Designing a minibinder against a lipocalin family protein from Nitrospirota

Target, a lipocalin family protein from Nitrospirota (possibly a single domain of it): MLKTLTMGVFCLMLGACSSVEPAGQLPTALSVDLSRYSGIWHEIARLPMWGQRNCVRSTAEYRLLDSGKVAVRNACTTSTGEEISIEGVATVVDPEHRAKLNVVFDQWAAKLVALLTSSEQGNYWILRVDPDYRLAIVGTPDRDYLWILARTPSIDEASYQDMVSFTQRLGFQTEHLIRAPVSAD

Starting binder: QPKVTAEELEDAIVELIYFIRGDVSDFARELRDGGIDPFDYEVFVREMRRQLKDLELLLRAYKKAQQ

This is the structural model for those sequences.
């Protein structure tokens, strides 16, 4: 009978018996195939971001390069119907899982800042990607930004609510999600 | 580590200042036109803090490159 004595001793040893605080650390997808992740993704929802404040509809296009880097093209349509885009390159920073990338956009200041700093953490974390690579969730390690992505411009409500619940459990402020409108095409 | 020239740093600093000026002007216009939701204010301030951190890093490198 090890019940009471064993549990008491474990709880008193160096605080190791204190519950592991789930604080702070953001888990990612366990393994990502970036070849399958490539192609066009539609933004279903995002957390507010100053740079996208005028975007009504957004896409991201990824292409795995022979170097193992990922070419990035983010595009949006503004409220006035203007199409804008920005290009960049993403570098894998977690080679075991390929779920953490560092995206550097093609702006002189961004390139030089990236050159002058070491980004071991990355700014693009794939939190979830479905087995068929049709749904994905991307966030930043500080949880300030979040994107819910799909291969289609819209998804069914049950799938959307599942993804929202997933991100809420990870500590994102989902009450502020901006959902992309459904386009009649 | 690749060496960055003072001229390259100057170009990057000027580019970033133009981005900051654009964002500040846009915020001022939005404030004037109808006010800012508290959360939108928070989002703007977060972006400004990020850009000012980058500017400080570039300016420190620029100062060093002139020595």

Every structure here was computed, and every binding outcome was judged from those modelled interfaces rather than measured.

1. The binder replacements Phe19Ile + Leu58Trp gave a much lower predicted affinity than the starting sequence, which remained the working design. Phe19, in the binder's first helix, had rested against the target's Gln107, whereas the shorter, branched isoleucine found no lasting partner. In the second helix, Leu58 had fitted against the target's Ala109, Leu112 and Val113, and tryptophan traded Leu112 for Leu116. The binder's Glu15 also lost its hydrogen bonds to the backbone of the target's Trp108 and Ala109. A bulky ring may have disturbed the fit along this hydrophobic target helix, although either replacement could have been responsible.

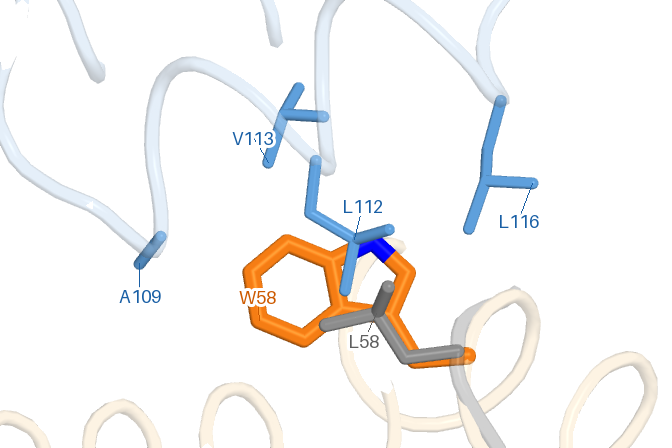
Leu58Trp near the target's Ala109, Leu112, Val113 and Leu116, with the old binder laid onto the new pose; in the close-ups, the old side chain is gray, the new one orange and the target's residues blue. Dashes in these pictures mark polar contacts in a single prediction; only those that persist from model to model count as bonds in the text.

2. With Ala12Leu + Asp54Phe, the predicted effect was strongly negative, and the pair was discarded. Ala12, in the binder's first helix, had nestled against the target's Trp108, Ala109 and Leu112, while leucine met Trp108 and Lys111. In the second helix, the binder's position 54 moved from the target's Val113 to Leu112 and Leu116. The whole binder shifted, its Val4 left the target's Leu112, and its Glu15 again lost the bonds to the target backbone. Larger hydrophobic side chains can bury more surface, but only where there is room, and one or both of these probably lacked it.

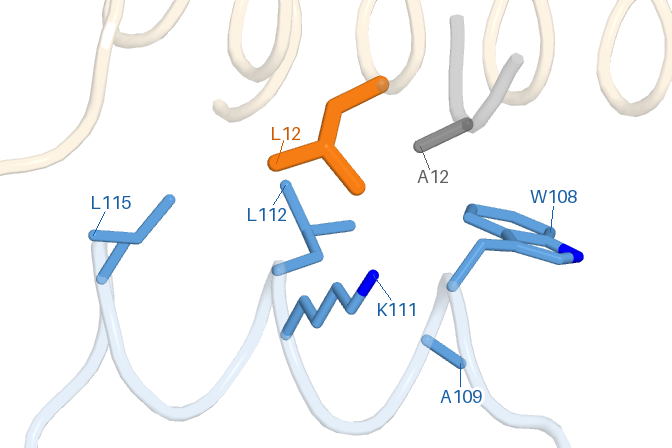
Ala12Leu beside the target's Trp108, Ala109, Lys111, Leu112 and Leu115.

3. Predicted affinity was far lower for Val4Trp + Arg46Val, so neither was kept. In the binder's N-terminal loop, Val4 had touched the target's Leu112, and tryptophan spread onto Trp108 and Leu115 as well. In the second helix, Arg46 had lain along the target's Asp144 and Tyr145, forming a salt bridge with the aspartate. Valine, short and uncharged, only grazed them. Losing arginine's reach and charge was a plausible cause, but a cost from the tryptophan could not be excluded.

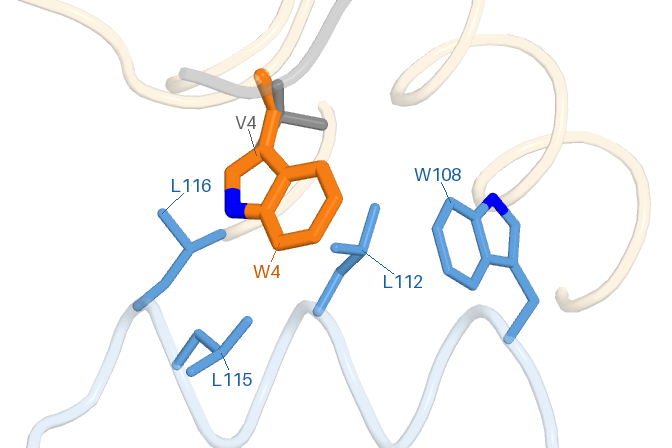
Val4Trp with the target's Trp108, Leu112, Leu115 and Leu116.

4. Phe19His + Arg46Tyr had a negative predicted effect and left the working design unchanged. Histidine at binder position 19 did not hold phenylalanine's contact with the target's Gln107. Tyrosine at 46 stayed against the target's Asp144 and Tyr145, replacing the salt bridge with hydrogen bonds to Asp142 and Asp144. The binder's Glu47 gained hydrogen bonds to the target's Tyr145 and Trp50 backbone, while the binder's Asp23 lost its bond to Trp50. The new bonds apparently did not make up for the losses, which could not be weighed separately.

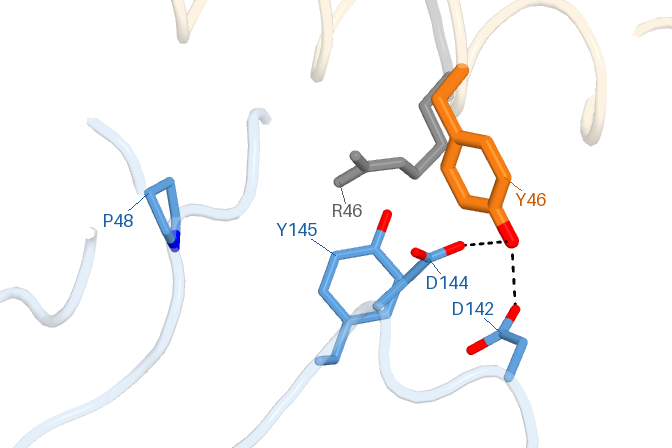
Arg46Tyr among the target's Pro48, Asp142, Asp144 and Tyr145.

5. For Phe27Ile + Arg46Trp, predicted affinity was lower, and the variant was set aside. Isoleucine at position 27, in the binder's first helix, still touched the target's Trp50, though without an aromatic ring. Tryptophan at 46 gave up the target's Asp144 and Tyr145 and merely brushed Gln173. The binder's Glu47 gained the same bonds as in the previous variant, and its Ile36 reached the target's Trp50. Valine, tyrosine and tryptophan at 46 had now all accompanied a predicted loss. This suggested that arginine suited the acidic target loop, although each had come with another replacement.

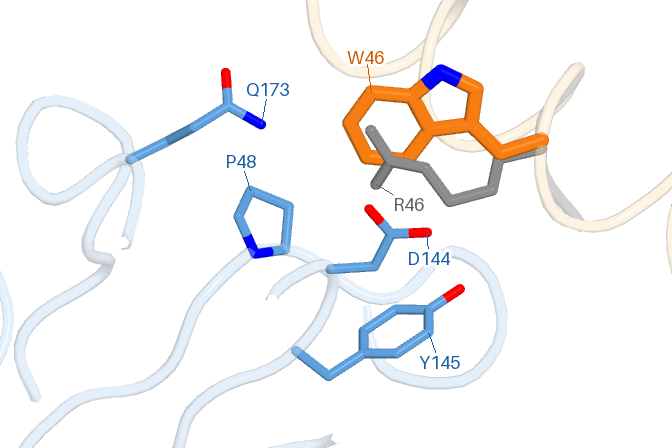
Arg46Trp shown with the target's Pro48, Asp144, Tyr145 and Gln173.

6. Ala12Trp alone made predicted affinity much lower and was rejected. Where the binder's alanine had met the target's Trp108, Ala109 and Leu112, tryptophan reached only Trp108. As in variant 2, the binder's Val4 came away from the target's Leu112, and its Glu15 lost the backbone hydrogen bonds. This time the damage traced to position 12 alone. The likely explanation was that the binder passed very close to the target helix here, so a large side chain wedged them apart.

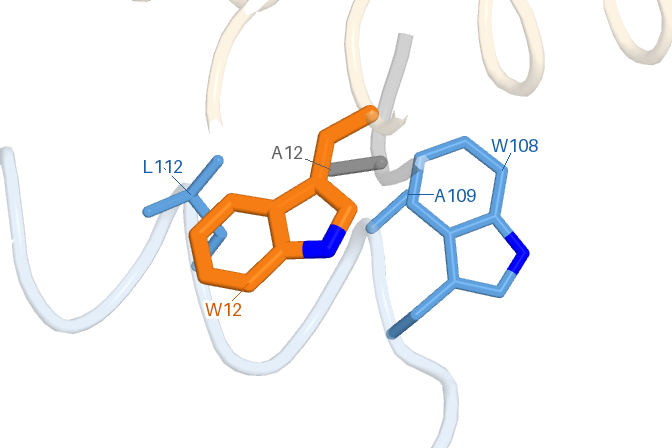
Ala12Trp next to the target's Trp108, Ala109 and Leu112.

7. The predicted effect of Glu15Arg + Val43Pro was severely negative, and the working design stood. The binder's Glu15 had touched the target's Gln107 and Trp108 and bonded to the backbone of Trp108 and Ala109. Its Val43, in the second helix, had sat against the target's Pro48, Met49 and Trp50. The variant could not be placed reliably on the target, so there were no new contacts to interpret. Both replacements were chemically risky: arginine cannot accept hydrogen bonds from backbone NH groups as a carboxylate does, and proline tends to break a helix.

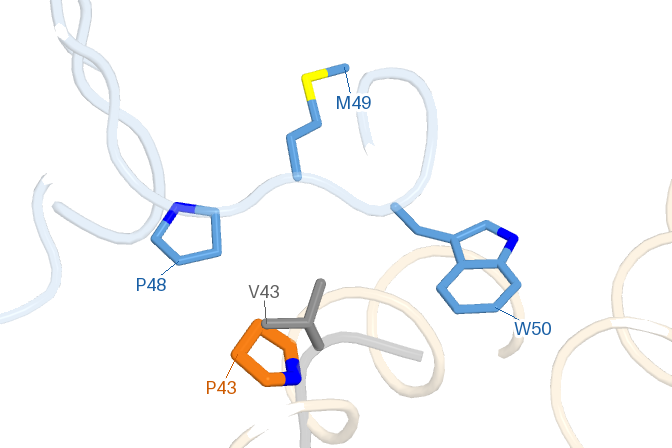
Val43Pro near the target's Pro48, Met49 and Trp50, with the variant laid onto the earlier design's pose.

8. Glu8Asp left predicted affinity about the same and was not adopted. Glu8, early in the binder's first helix, had leaned on the target's Trp108 and made a hydrogen bond to it through the binder's backbone. Aspartate, shorter but equally charged, kept the side-by-side contact without the bond. Neither that bond nor the extra length seemed to matter much.

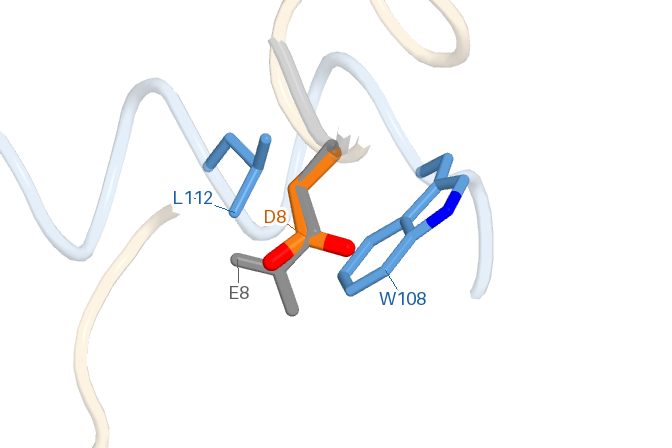
Glu8Asp with the target's Trp108 and Leu112.

9. Phe39Tyr was neutral in its predicted effect, and the working design kept phenylalanine. Either ring, in the binder's second helix, lay against the target's Pro48 and His176. Tyrosine's added hydroxyl formed no new bond, so the shared aromatic ring presumably supplied what this site needed.

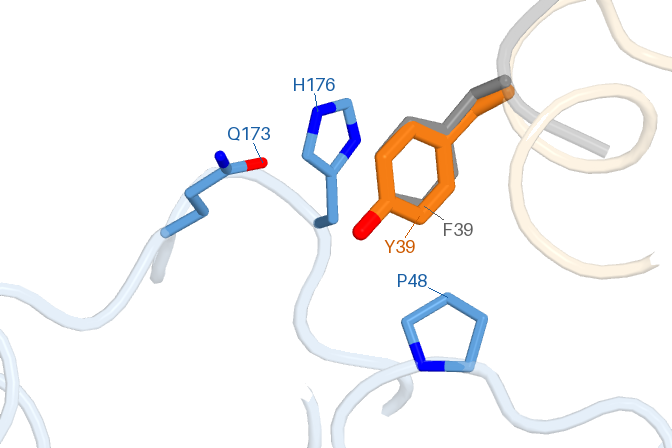
Phe39Tyr alongside the target's Pro48, Gln173 and His176.

10. Predicted affinity fell far lower with Glu15Tyr, which was dropped. Tyrosine touched the target's Gln107 and Ala109 but lacked glutamate's hydrogen bonds to the backbone of Trp108 and Ala109. The binder's Phe19 and Leu58 also lost the target's Gln107 and Ala109, respectively, although its Asp11 picked up Trp108. Backbone NH groups at the start of a helix are often exposed and make good partners for a carboxylate. The binder's Glu15 probably capped the target helix in this way, an inference that also fitted the arginine result in variant 7.

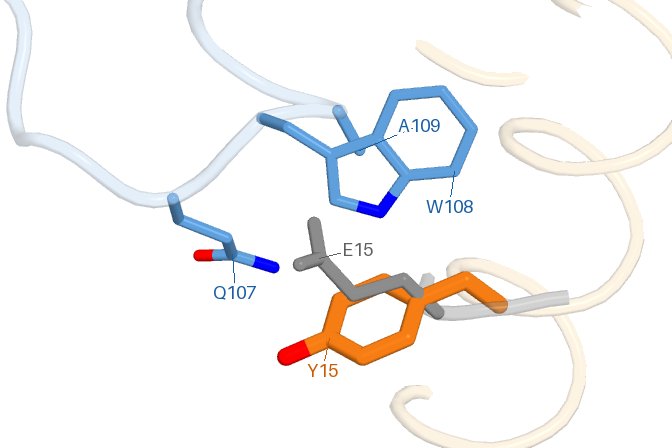
Glu15Tyr beside the target's Gln107, Trp108 and Ala109.

11. Ala12Gly gave a higher predicted affinity, and this variant became the working design. Without alanine's methyl group, binder position 12 only skimmed the target's Trp108, Ala109 and Leu112, while the binder's Val4 gained a contact with the target's Leu115. Glycine usually costs helix stability, but here it may have let the two proteins settle together more comfortably. That reading agreed with the leucine and tryptophan variants: leaving room at this position seemed more useful than making direct contact.

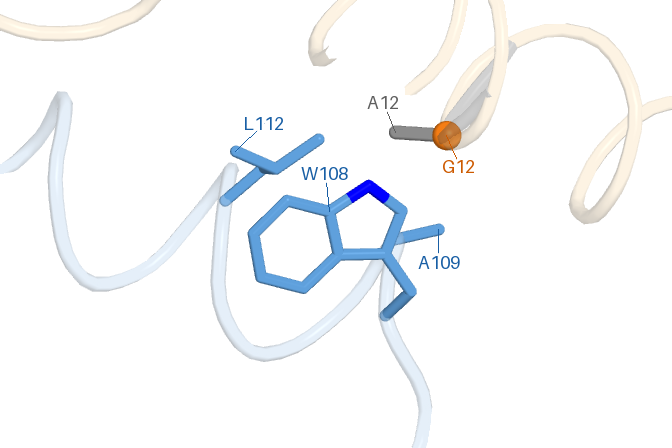
Ala12Gly by the target's Trp108, Ala109 and Leu112, with the old binder laid onto the new pose.

12. Added to the Gly12 design, Val4Pro + Glu47Asp had a positive predicted effect, and both were carried forward. Proline, a natural fit for a loop, kept valine's contacts with the target's Leu112 and Leu115 and added Leu116. In the binder's second helix, Glu47 had simply rested on the target's Trp50. The shorter aspartate also touched the target's Tyr145 and formed hydrogen bonds with it and with the Trp50 backbone. Nearby, the binder's Arg46 exchanged its salt bridge to the target's Asp144 for bonds to the backbone of Pro48 and Asp144, and the binder's Arg50 gained a salt bridge to the target's Asp142. Against these gains, the binder's Asp23 lost its bond to the target's Trp50, and its Leu57 left Thr117. Better hydrophobic fit, the rearranged polar network, or both could have explained the result. Similar bonds from position 47 had appeared in variants 4 and 5, so they alone did not guarantee a gain.

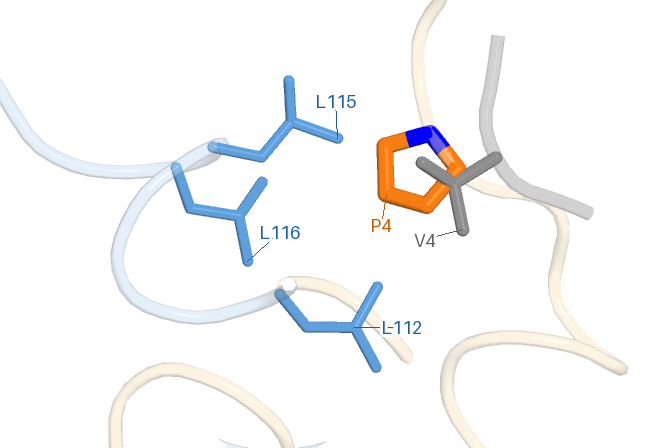
Val4Pro with the target's Leu112, Leu115 and Leu116.

13. Asp11Glu + Ile36Leu made little difference to predicted affinity, and neither entered the working design. Asp11, in the binder's first helix, had been at the fringe of the target's Trp108, and glutamate made no consistent contact. In the loop between the binder's helices, leucine met the target's Trp50 more fully than Ile36 had. Both positions appeared peripheral, unless small opposing effects had cancelled.

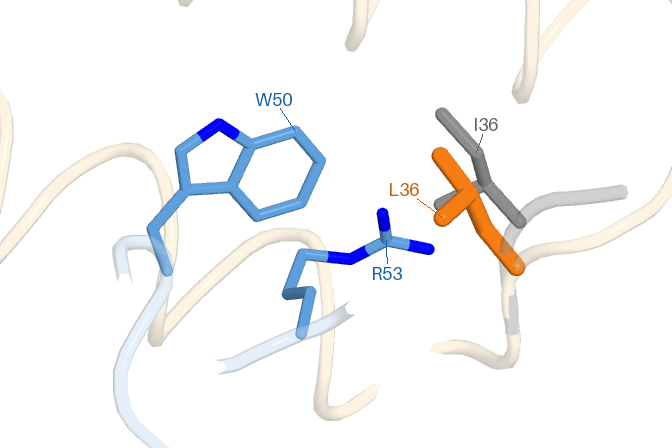
Ile36Leu near the target's Trp50 and Arg53.

14. With Arg50Lys, predicted affinity was essentially unchanged, so arginine stayed. The binder's Arg50, in the second helix, had formed salt bridges with the target's Asp142 and Asp144, and had both touched and hydrogen-bonded to Tyr145. Lysine preserved everything except that hydrogen bond. A long, positively charged side chain was apparently sufficient opposite these aspartates.

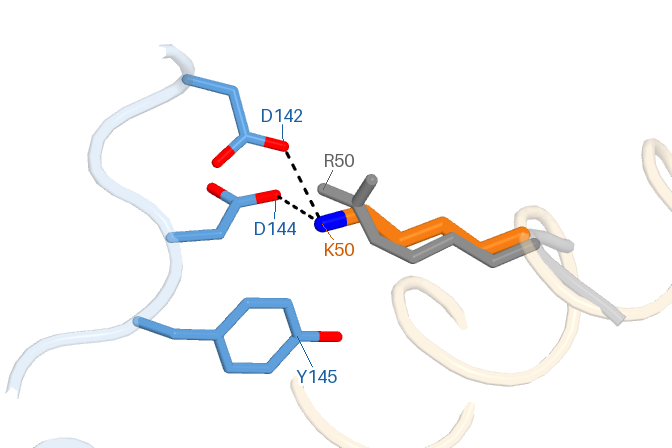
Arg50Lys among the target's Asp142, Asp144 and Tyr145.

15. Glu8Asp, now made in the design carrying Pro4, Gly12 and Asp47, again had no clear predicted effect and was not retained. This time the binder's aspartate kept the backbone hydrogen bond as well as the contact with the target's Trp108. The outcome matched variant 8, suggesting that either acidic side chain served here.

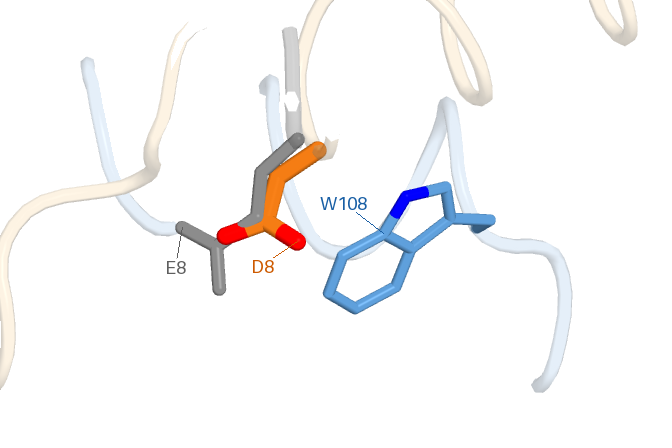
Glu8Asp next to the target's Trp108.

The best design overall was variant 12, which differed from the start by Val4Pro + Ala12Gly + Glu47Asp. Its predicted affinity was higher than that of the starting binder, and its interface was modelled with confidence.

Final binder: QPKPTAEELEDGIVELIYFIRGDVSDFARELRDGGIDPFDYEVFVRDMRRQLKDLELLLRAYKKAQQ

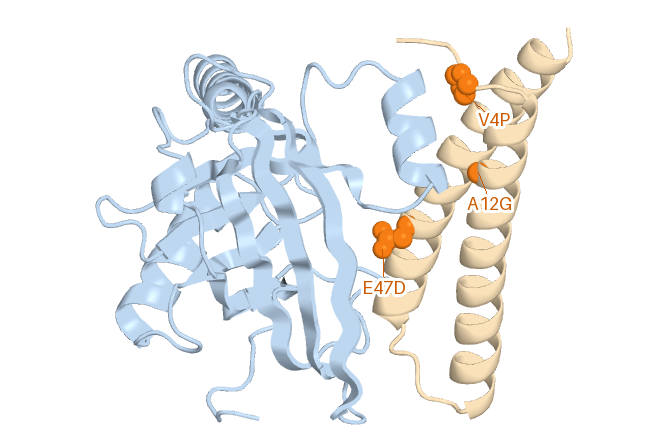
The whole final complex, with the target in pale blue, the binder in pale orange and the side chains that differ from the start as orange spheres.

The predictions favored a binder that fitted closely along the target helix running from Trp108 to Leu116. The clearest preferences were for glutamate at binder position 15, to bond with the backbone at the start of that helix, and for the smallest possible residue at 12. The binder's Pro4, Leu57 and Leu58 covered the helix's hydrophobic face, while Phe19 met the neighboring target residue Gln107. Position 8 accepted either acidic residue.

The other patch centered on the target's Trp50 and the loop holding its Asp142, Asp144 and Tyr145. The favored design surrounded Trp50 with the binder's hydrophobic Phe27, Val43 and Phe44, and set an aromatic ring, phenylalanine or tyrosine, at 39 against the target's Pro48 and His176. It bonded to these loops through arginine at 46, aspartate at 47 and either arginine or lysine at 50. The binder's Asp26 and Glu30 paired with the target's Arg53, though neither was varied.

The predictions argued most directly against bulk at binder position 12 and against trading the carboxylate at 15 for an aromatic ring. Tryptophan at 4 or 58, phenylalanine at 54, arginine at 15, proline at 43, and the loss of Phe19, Phe27 or Arg46 were also disfavored, but only in paired replacements, so those warnings were less certain.